User: My target is a CRISPR-associated endonuclease, possibly just one domain of it, and my binder is a nanobody.

Target: MERDGGYCIVCGRPGSPWCHYIPRSHGGLGIAENIITLCDTCHFLYDQSYLRRPFKSTIEHYLKSKYPDWDETKLIYRKGT

Starting nanobody: QVQLVESGGGLVQAGGSLRLSCAASESLSSILAMGWFRQAPGPEREFVATILLFNDRTYYRNSVKGRFTISRDNAKNTVYLQMNNMKPEDTAVYYCAAVKKSDSGDDSPGDYWGQGTQVTVSS

Computed backbone of the complex, before any changes:
Amino acid sequence: MERDGGYCIVCGRPGSPWCHYIPRSHGGLGIAENIITLCDTCHFLYDQSYLRRPFKSTIEHYLKSKYPDWDETKLIYRKGT
Amino acid sequence: QVQLVESGGGLVQAGGSLRLSCAASESLSSILAMGWFRQAPGPEREFVATILLFNDRTYYRNSVKGRFTISRDNAKNTVYLQMNNMKPEDTAVYYCAAVKKSDSGDDSPGDYWGQGTQVTVSS
Repeated sequence: MERDGGYCIVCGRPGSPWCHYIPRSHGGLGIAENIITLCDTCHFLYDQSYLRRPFKSTIEHYLKSKYPDWDETKLIYRKGT
Repeated sequence: QVQLVESGGGLVQAGGSLRLSCAASESLSSILAMGWFRQAPGPEREFVATILLFNDRTYYRNSVKGRFTISRDNAKNTVYLQMNNMKPEDTAVYYCAAVKKSDSGDDSPGDYWGQGTQVTVSS
């Protein structure tokens, strides 16, 4: 994903562009507005630790800076959409 | 299992300073992140600050940026929260938290919490 330049948006180390802001298990869509680059460690911390909420806030601010009309409710797979 | 012991809480006048300490029962090199949450009377613990121990990157709640600083001392296995220019709204029980990967692969996250230390800011 060229948006992120190949770097973790949380810590700035090289990362992988496959992380869901809203997880697939919660209906998160596979669209660019829901996908971010995280290094393996920050991905683990986001998915499996108390840092989920603080990191979610950081990621949200980043995505809003890239997509002016960014809307979290549009990132979820819903009936009829 | 990581045990965390907070100290340094107390009473301070508005505009004053306190430094909180959180001592870990093992080397900080085995811990991915440490940080601080706080709870005033009310339903939830509120994020304050964290440090990523693998690269020293720090994150702060917006309302404390520029006033609070998180730091570490590897020799003492301790993380600090320096709180300056304190305000009555900073009054809370402050909790240290740490993240470590679980060795057993159980269904719990590797989060560990301290007992809490009371911080009271008088106006």

What is the site like?

Model: It combines helices and loops. Target Tyr50 lies against binder Phe37, Ala97, Val99 and Asp111, while the nanobody's CDR2 loop meets target Phe55 and a loop bearing Val10, Cys11 and Arg13. Numbering is sequential along each chain, not by an antibody scheme. All structures and outcomes here are computed predictions, with nothing measured experimentally.

User: Taking that as the working design, what does A33S/F54V do?

Model: Ala33 in CDR1 grazes target Tyr50 and Leu51, and Phe54 in CDR2 rests against target Cys11, Arg13, Thr41 and Leu45. The candidate ranks worse and has no reliable placement. Valine may be too short to replace the ring, though either substitution could be responsible.

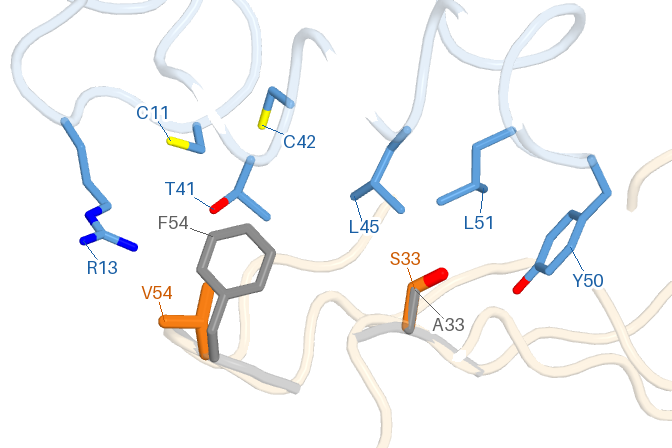
F54V and A33S are overlaid on the earlier pose near target Cys11, Arg13 and Tyr50, with old side chains gray, new ones orange and target residues blue. These views use one predicted model apiece and draw its polar contacts as dashes; the text counts only contacts that most of the models share.

User: What about V99L?

Model: Val99 in CDR3 sits against target Leu45, Ser49 and Tyr50. Leucine ranks worse, leaving the pose uncertain. Both side chains are hydrophobic, so the problem is probably leucine's extra length or different branching.

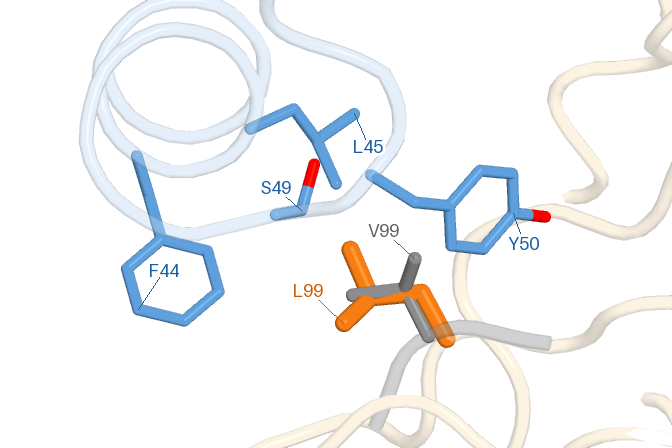
V99L is shown beside target Leu45, Ser49 and Tyr50.

User: And F54Y/Y59S?

Model: Phe54 covers the patch around target Cys11. Tyr59, also in CDR2, contacts target Phe55 and hydrogen-bonds to the backbone of target Val10. This pair ranks worse, with no dependable contacts to inspect. Serine may leave Phe55 uncovered, or the added hydroxyl at 54 may fit poorly.

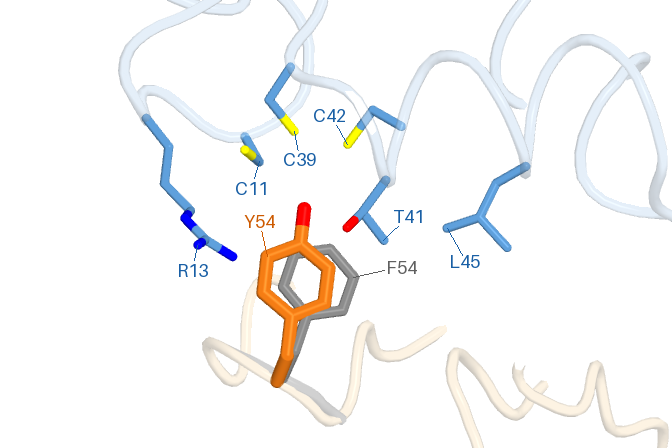
F54Y is overlaid on the earlier pose near target Cys11, Arg13, Thr41 and Leu45.

User: How does L32I/Y59I fare?

Model: Leu32 in CDR1 touches target Thr41, Phe44 and Leu45, while Tyr59 bridges target Val10 and Phe55. The candidate ranks better and becomes the working design. Ile32 keeps Phe44 and Leu45, and Ile59 keeps Phe55. The hydrogen bond from 59 to Val10 goes, as does one from binder Thr50 to target Tyr50. These losses don't explain the gain, but they suggest that position 59 can manage with hydrophobic contact alone.

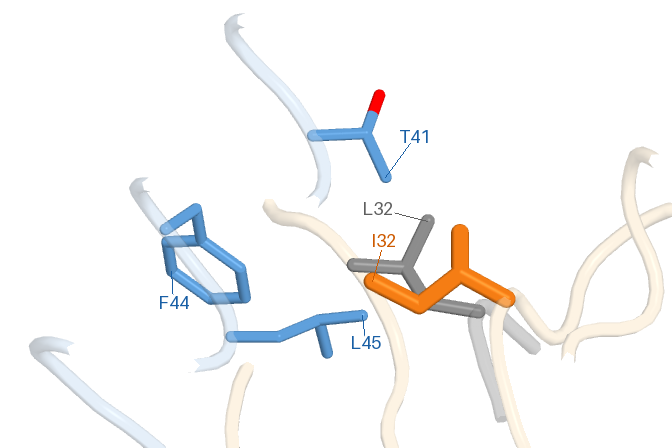
L32I is shown with target Thr41, Phe44 and Leu45.

User: What happens with I59G/V99E?

Model: Ile59 leans on target Phe55, and Val99 on target Leu45, Ser49 and Tyr50. The result ranks far worse, and its docking is unresolved. Glycine removes a packing side chain, while glutamate would bring a charge into largely nonpolar surroundings. Either could be costly.

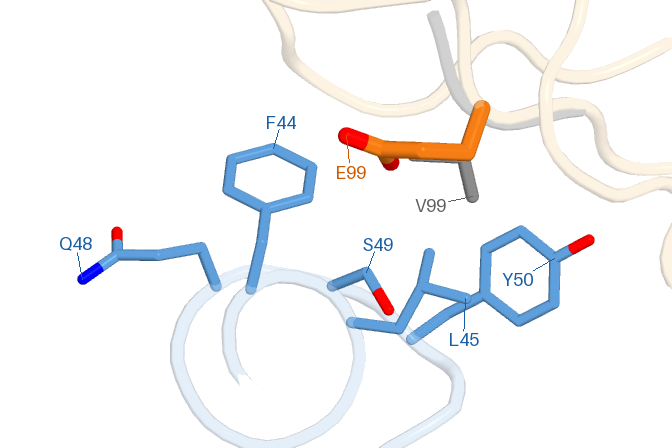
V99E is superimposed on the earlier pose beside target Leu45, Ser49 and Tyr50.

User: And F54L/V99I?

Model: Phe54 now contacts target Cys11, Arg13 and Thr41, and Val99 still meets target Leu45, Ser49 and Tyr50. This candidate ranks far worse, without a trustworthy pose. Both positions stay hydrophobic, which suggests that shape matters at one or both.

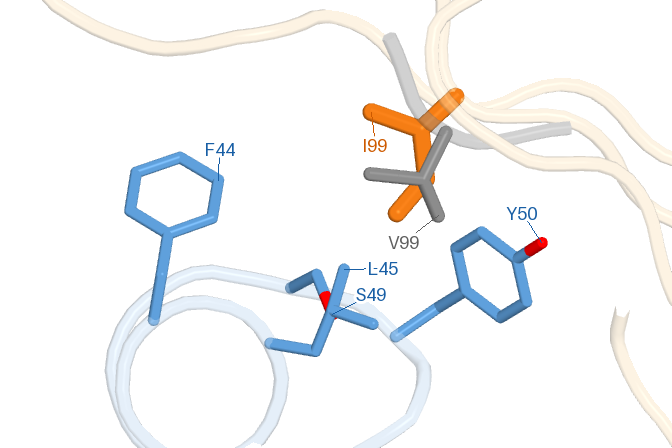
V99I appears next to target Leu45, Ser49 and Tyr50.

User: What does P109I do?

Model: Pro109 in CDR3 has no consistent contact with the target. Isoleucine ranks worse. It reaches target Phe44, but binder Ile32 loses its contact with that same ring, so the substitution may only trade one contact for another while giving up proline's rigidity.

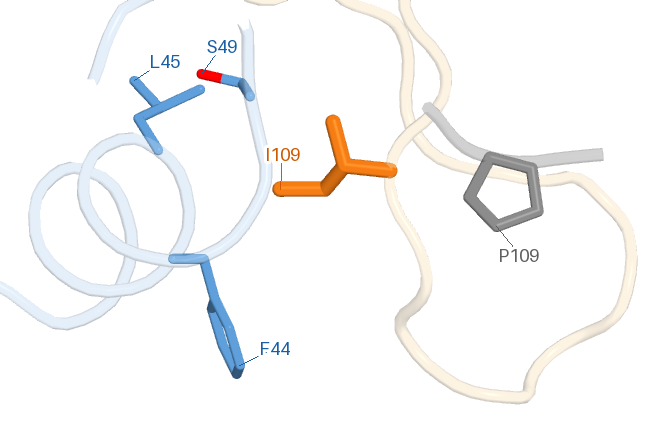
P109I is shown with target Phe44, Leu45 and Ser49.

User: And its neighbor, S108R?

Model: Ser108 also lacks a stable partner on the target. The ranking is about the same, so the working design keeps serine. Arg108 finds no lasting contact either, which probably explains the tolerance, although binder Thr50 regains its hydrogen bond to target Tyr50.

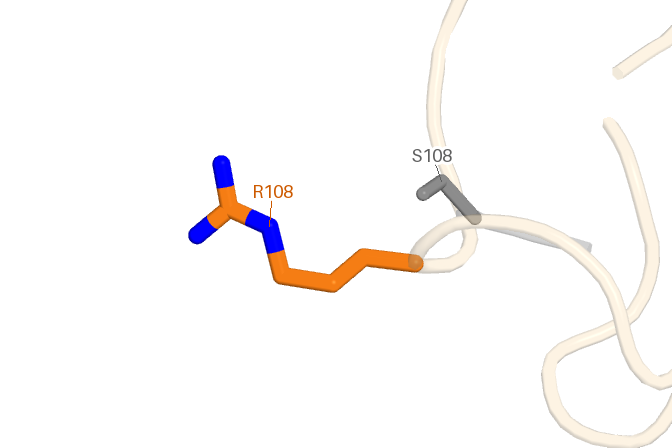
S108R is shown with no target residue near enough to draw.

User: How about A33L/L52P?

Model: Ala33 lightly brushes target Tyr50 and Leu51, and Leu52 in CDR2 lies against target Phe55. Together the substitutions rank far worse, and the nanobody cannot be placed reliably. Proline could distort the CDR2 backbone, or leucine could crowd the space around 33.

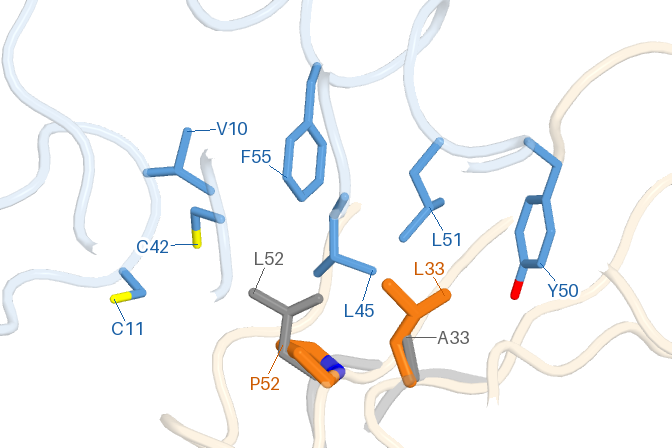
L52P and A33L are overlaid on the earlier pose near target Tyr50, Leu51 and Phe55.

User: What about F54H/I59M/A97L/V99I?

Model: Phe54 meets target Cys11, Arg13 and Thr41, and Ile59 meets target Phe55. In CDR3, Ala97 and Val99 both touch target Tyr50, with Ala97 adding a backbone hydrogen bond. The candidate ranks far worse and yields no clear pose. Larger side chains may crowd Tyr50, but the four effects cannot be separated.

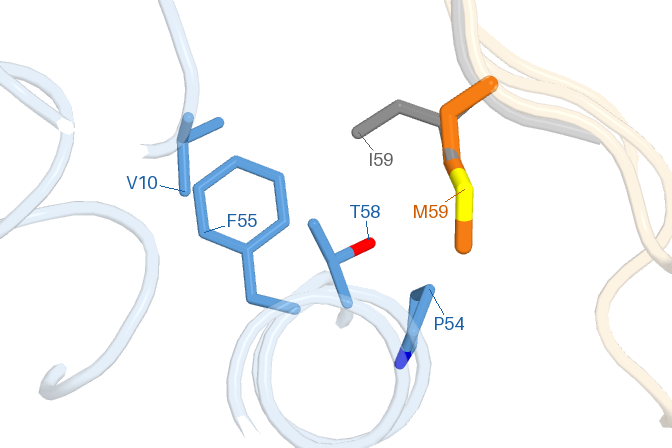
I59M is superimposed on the earlier pose beside target Val10, Pro54, Phe55 and Thr58.

User: And I59W/D107R/P109I/D111E?

Model: Ile59 contacts target Phe55. In CDR3, Asp107 and Pro109 have no regular partners, while Asp111 touches target Ser49 and Tyr50 and hydrogen-bonds to the latter's backbone. This set ranks better, and all four substitutions enter the working design.

Trp59 spreads over target Val10, Pro54 and Phe55, and hydrogen-bonds to target Thr58 and the Pro54 backbone. Ile109 rests on target Phe44, Arg107 skims it, and Glu111 keeps the Tyr50 interactions. Binder Met34 and Thr50 gain hydrogen bonds to target Tyr50, and Ala33 settles against target Leu51. Meanwhile, binder Ile32, Phe54 and Trp113 lose target Phe44, Thr41 and Tyr50, respectively.

Tryptophan's broad ring and hydrogen-bond donor plausibly help, but no candidate isolates it. P109I ranks worse alone, so its cost may be offset or altered here.

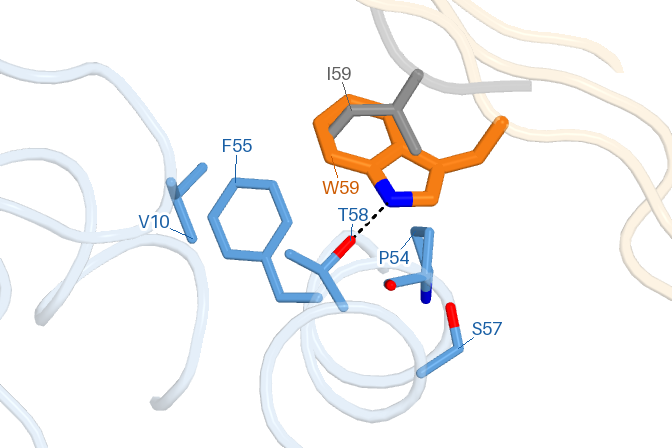
I59W is shown among target Val10, Pro54, Phe55 and Thr58.

User: What does L52I/F54G do?

Model: Leu52 touches target Phe55, and Phe54 now covers target Cys11 and Arg13. The pair ranks far worse, with no credible arrangement on the target. Glycine removes the ring and may loosen CDR2, though isoleucine's branching could also contribute.

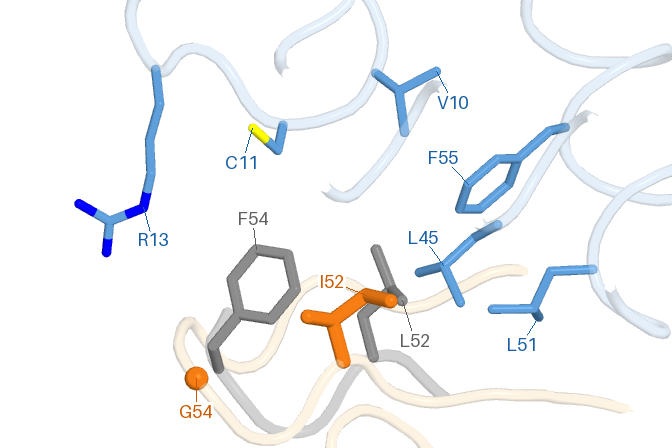
L52I and F54G appear with target Cys11, Arg13 and Phe55.

User: And L52Y/R57K?

Model: Leu52 sits on target Phe55, while Arg57 in CDR2 hydrogen-bonds to the backbone of target Val10. This candidate ranks worse. Tyr52 reaches target Cys42 and Leu45 as well as Phe55, but Lys57 only grazes Val10, and binder Met34 loses its backbone bond to target Tyr50. The extra packing may not repay the lost hydrogen bonds.

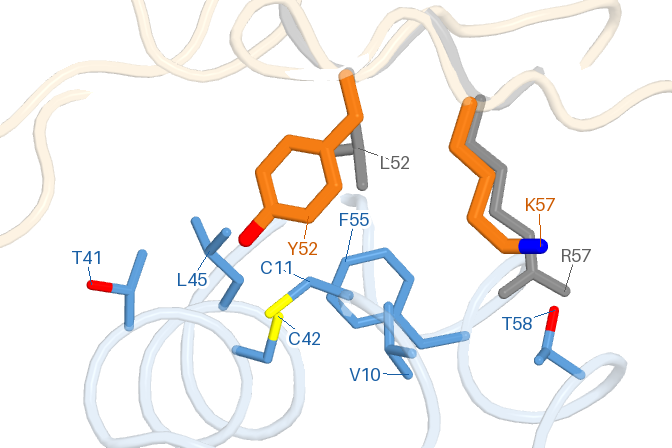
L52Y and R57K are shown with target Val10, Cys42, Leu45 and Phe55.

User: How does E111T fare?

Model: Glu111 lies against target Tyr50 and hydrogen-bonds to its backbone. Threonine ranks better and joins the working design. It hardly reaches Tyr50, and binder Ala33 and Thr50 lose their packing with target Leu51 and Pro54, respectively. However, the backbone of binder Ile109 gains a hydrogen bond to target Gln48. A shorter, uncharged side chain may let CDR3 settle more favorably.

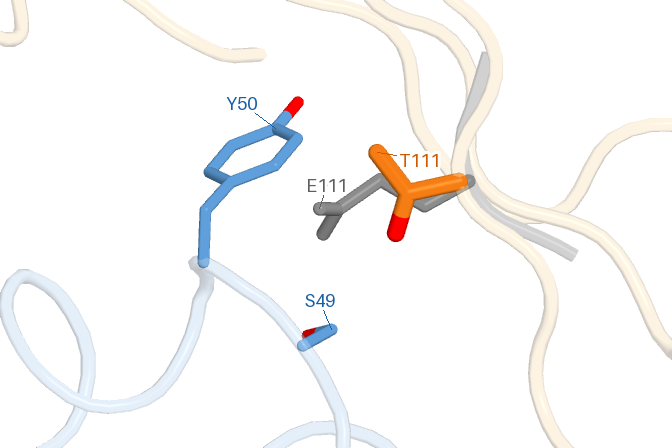
E111T is shown beside target Ser49 and Tyr50.

User: What about L52F/N55S/W59L/S108D?

Model: Leu52 contacts target Phe55, and Trp59 spans target Val10, Pro54, Phe55 and Thr58. Asn55 in CDR2 brushes target Cys11, as Ser108 now does target Gln48. The combination ranks far worse, and its pose is unreliable. Leucine lacks tryptophan's breadth and side-chain donor, a plausible cause, although the other substitutions may share the blame.

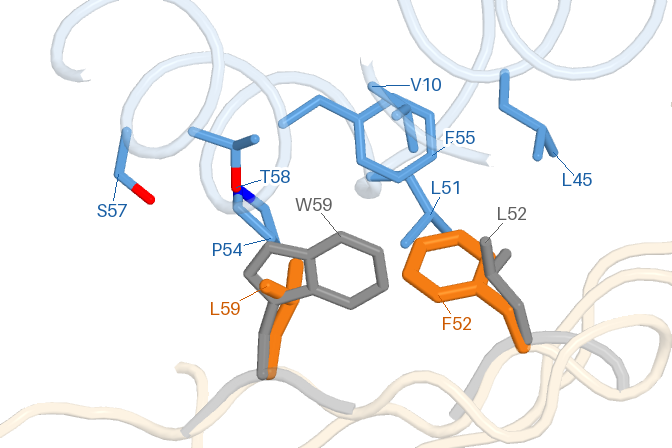
W59L and L52F are overlaid on the earlier pose near target Val10, Pro54, Phe55 and Thr58.

User: And R57N/S108R?

Model: Arg57 bonds to the backbone of target Val10, and Ser108 just reaches target Gln48. The candidate ranks roughly level, so neither substitution is kept. Asn57 preserves the hydrogen bond and Arg108 stays peripheral, suggesting that the bond matters more than the charge at 57.

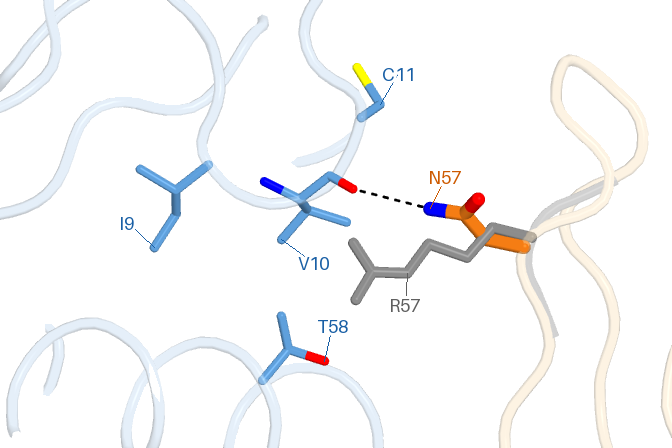
R57N is shown with target Ile9, Val10, Cys11 and Thr58.

User: Which design comes out best overall?

Model: The one carrying L32I/Y59W/D107R/P109I/D111T relative to the start. It ranks far better than the starting nanobody, and its interface is predicted with moderate confidence.

Final nanobody: QVQLVESGGGLVQAGGSLRLSCAASESLSSIIAMGWFRQAPGPEREFVATILLFNDRTWYRNSVKGRFTISRDNAKNTVYLQMNNMKPEDTAVYYCAAVKKSDSGDRSIGTYWGQGTQVTVSS

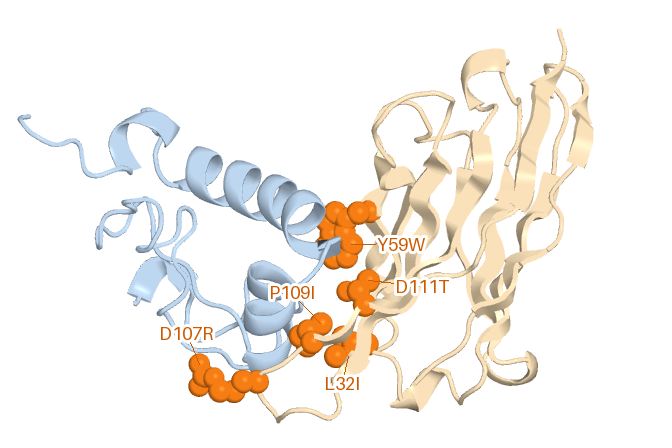
The final complex shows the target in pale blue and the binder in pale orange, with side chains that differ from the start as orange spheres.

User: So what does this target want from a binder?

Model: The predictions favor enclosing target Tyr50 with binder Phe37, Thr50 and a compact Val99, supported by hydrogen bonds from Thr50 and the backbones of Met34 and Gly35. Around target Pro54 and Phe55, they favor hydrophobic cover from binder Phe47, Leu52 and a broad Trp59. The nearby target loop suits an aromatic Phe54 against its Cys11 and Arg13, and a donor at binder position 57, arginine or asparagine, for its Val10 backbone.

In the best design, binder Ile32 covers target Leu45, while Arg107 and Ile109 rest on target Phe44 and bond through their backbones to target Gln48. Small, neutral threonine is preferred to glutamate at 111.

The predictions argue against enlarging binder Val99. Every candidate that replaces binder Leu52 or Phe54, or puts a tiny residue at 59, also ranks worse, though always alongside other substitutions. Those changes look best avoided, and an added contact alone is no assurance of stronger predicted binding.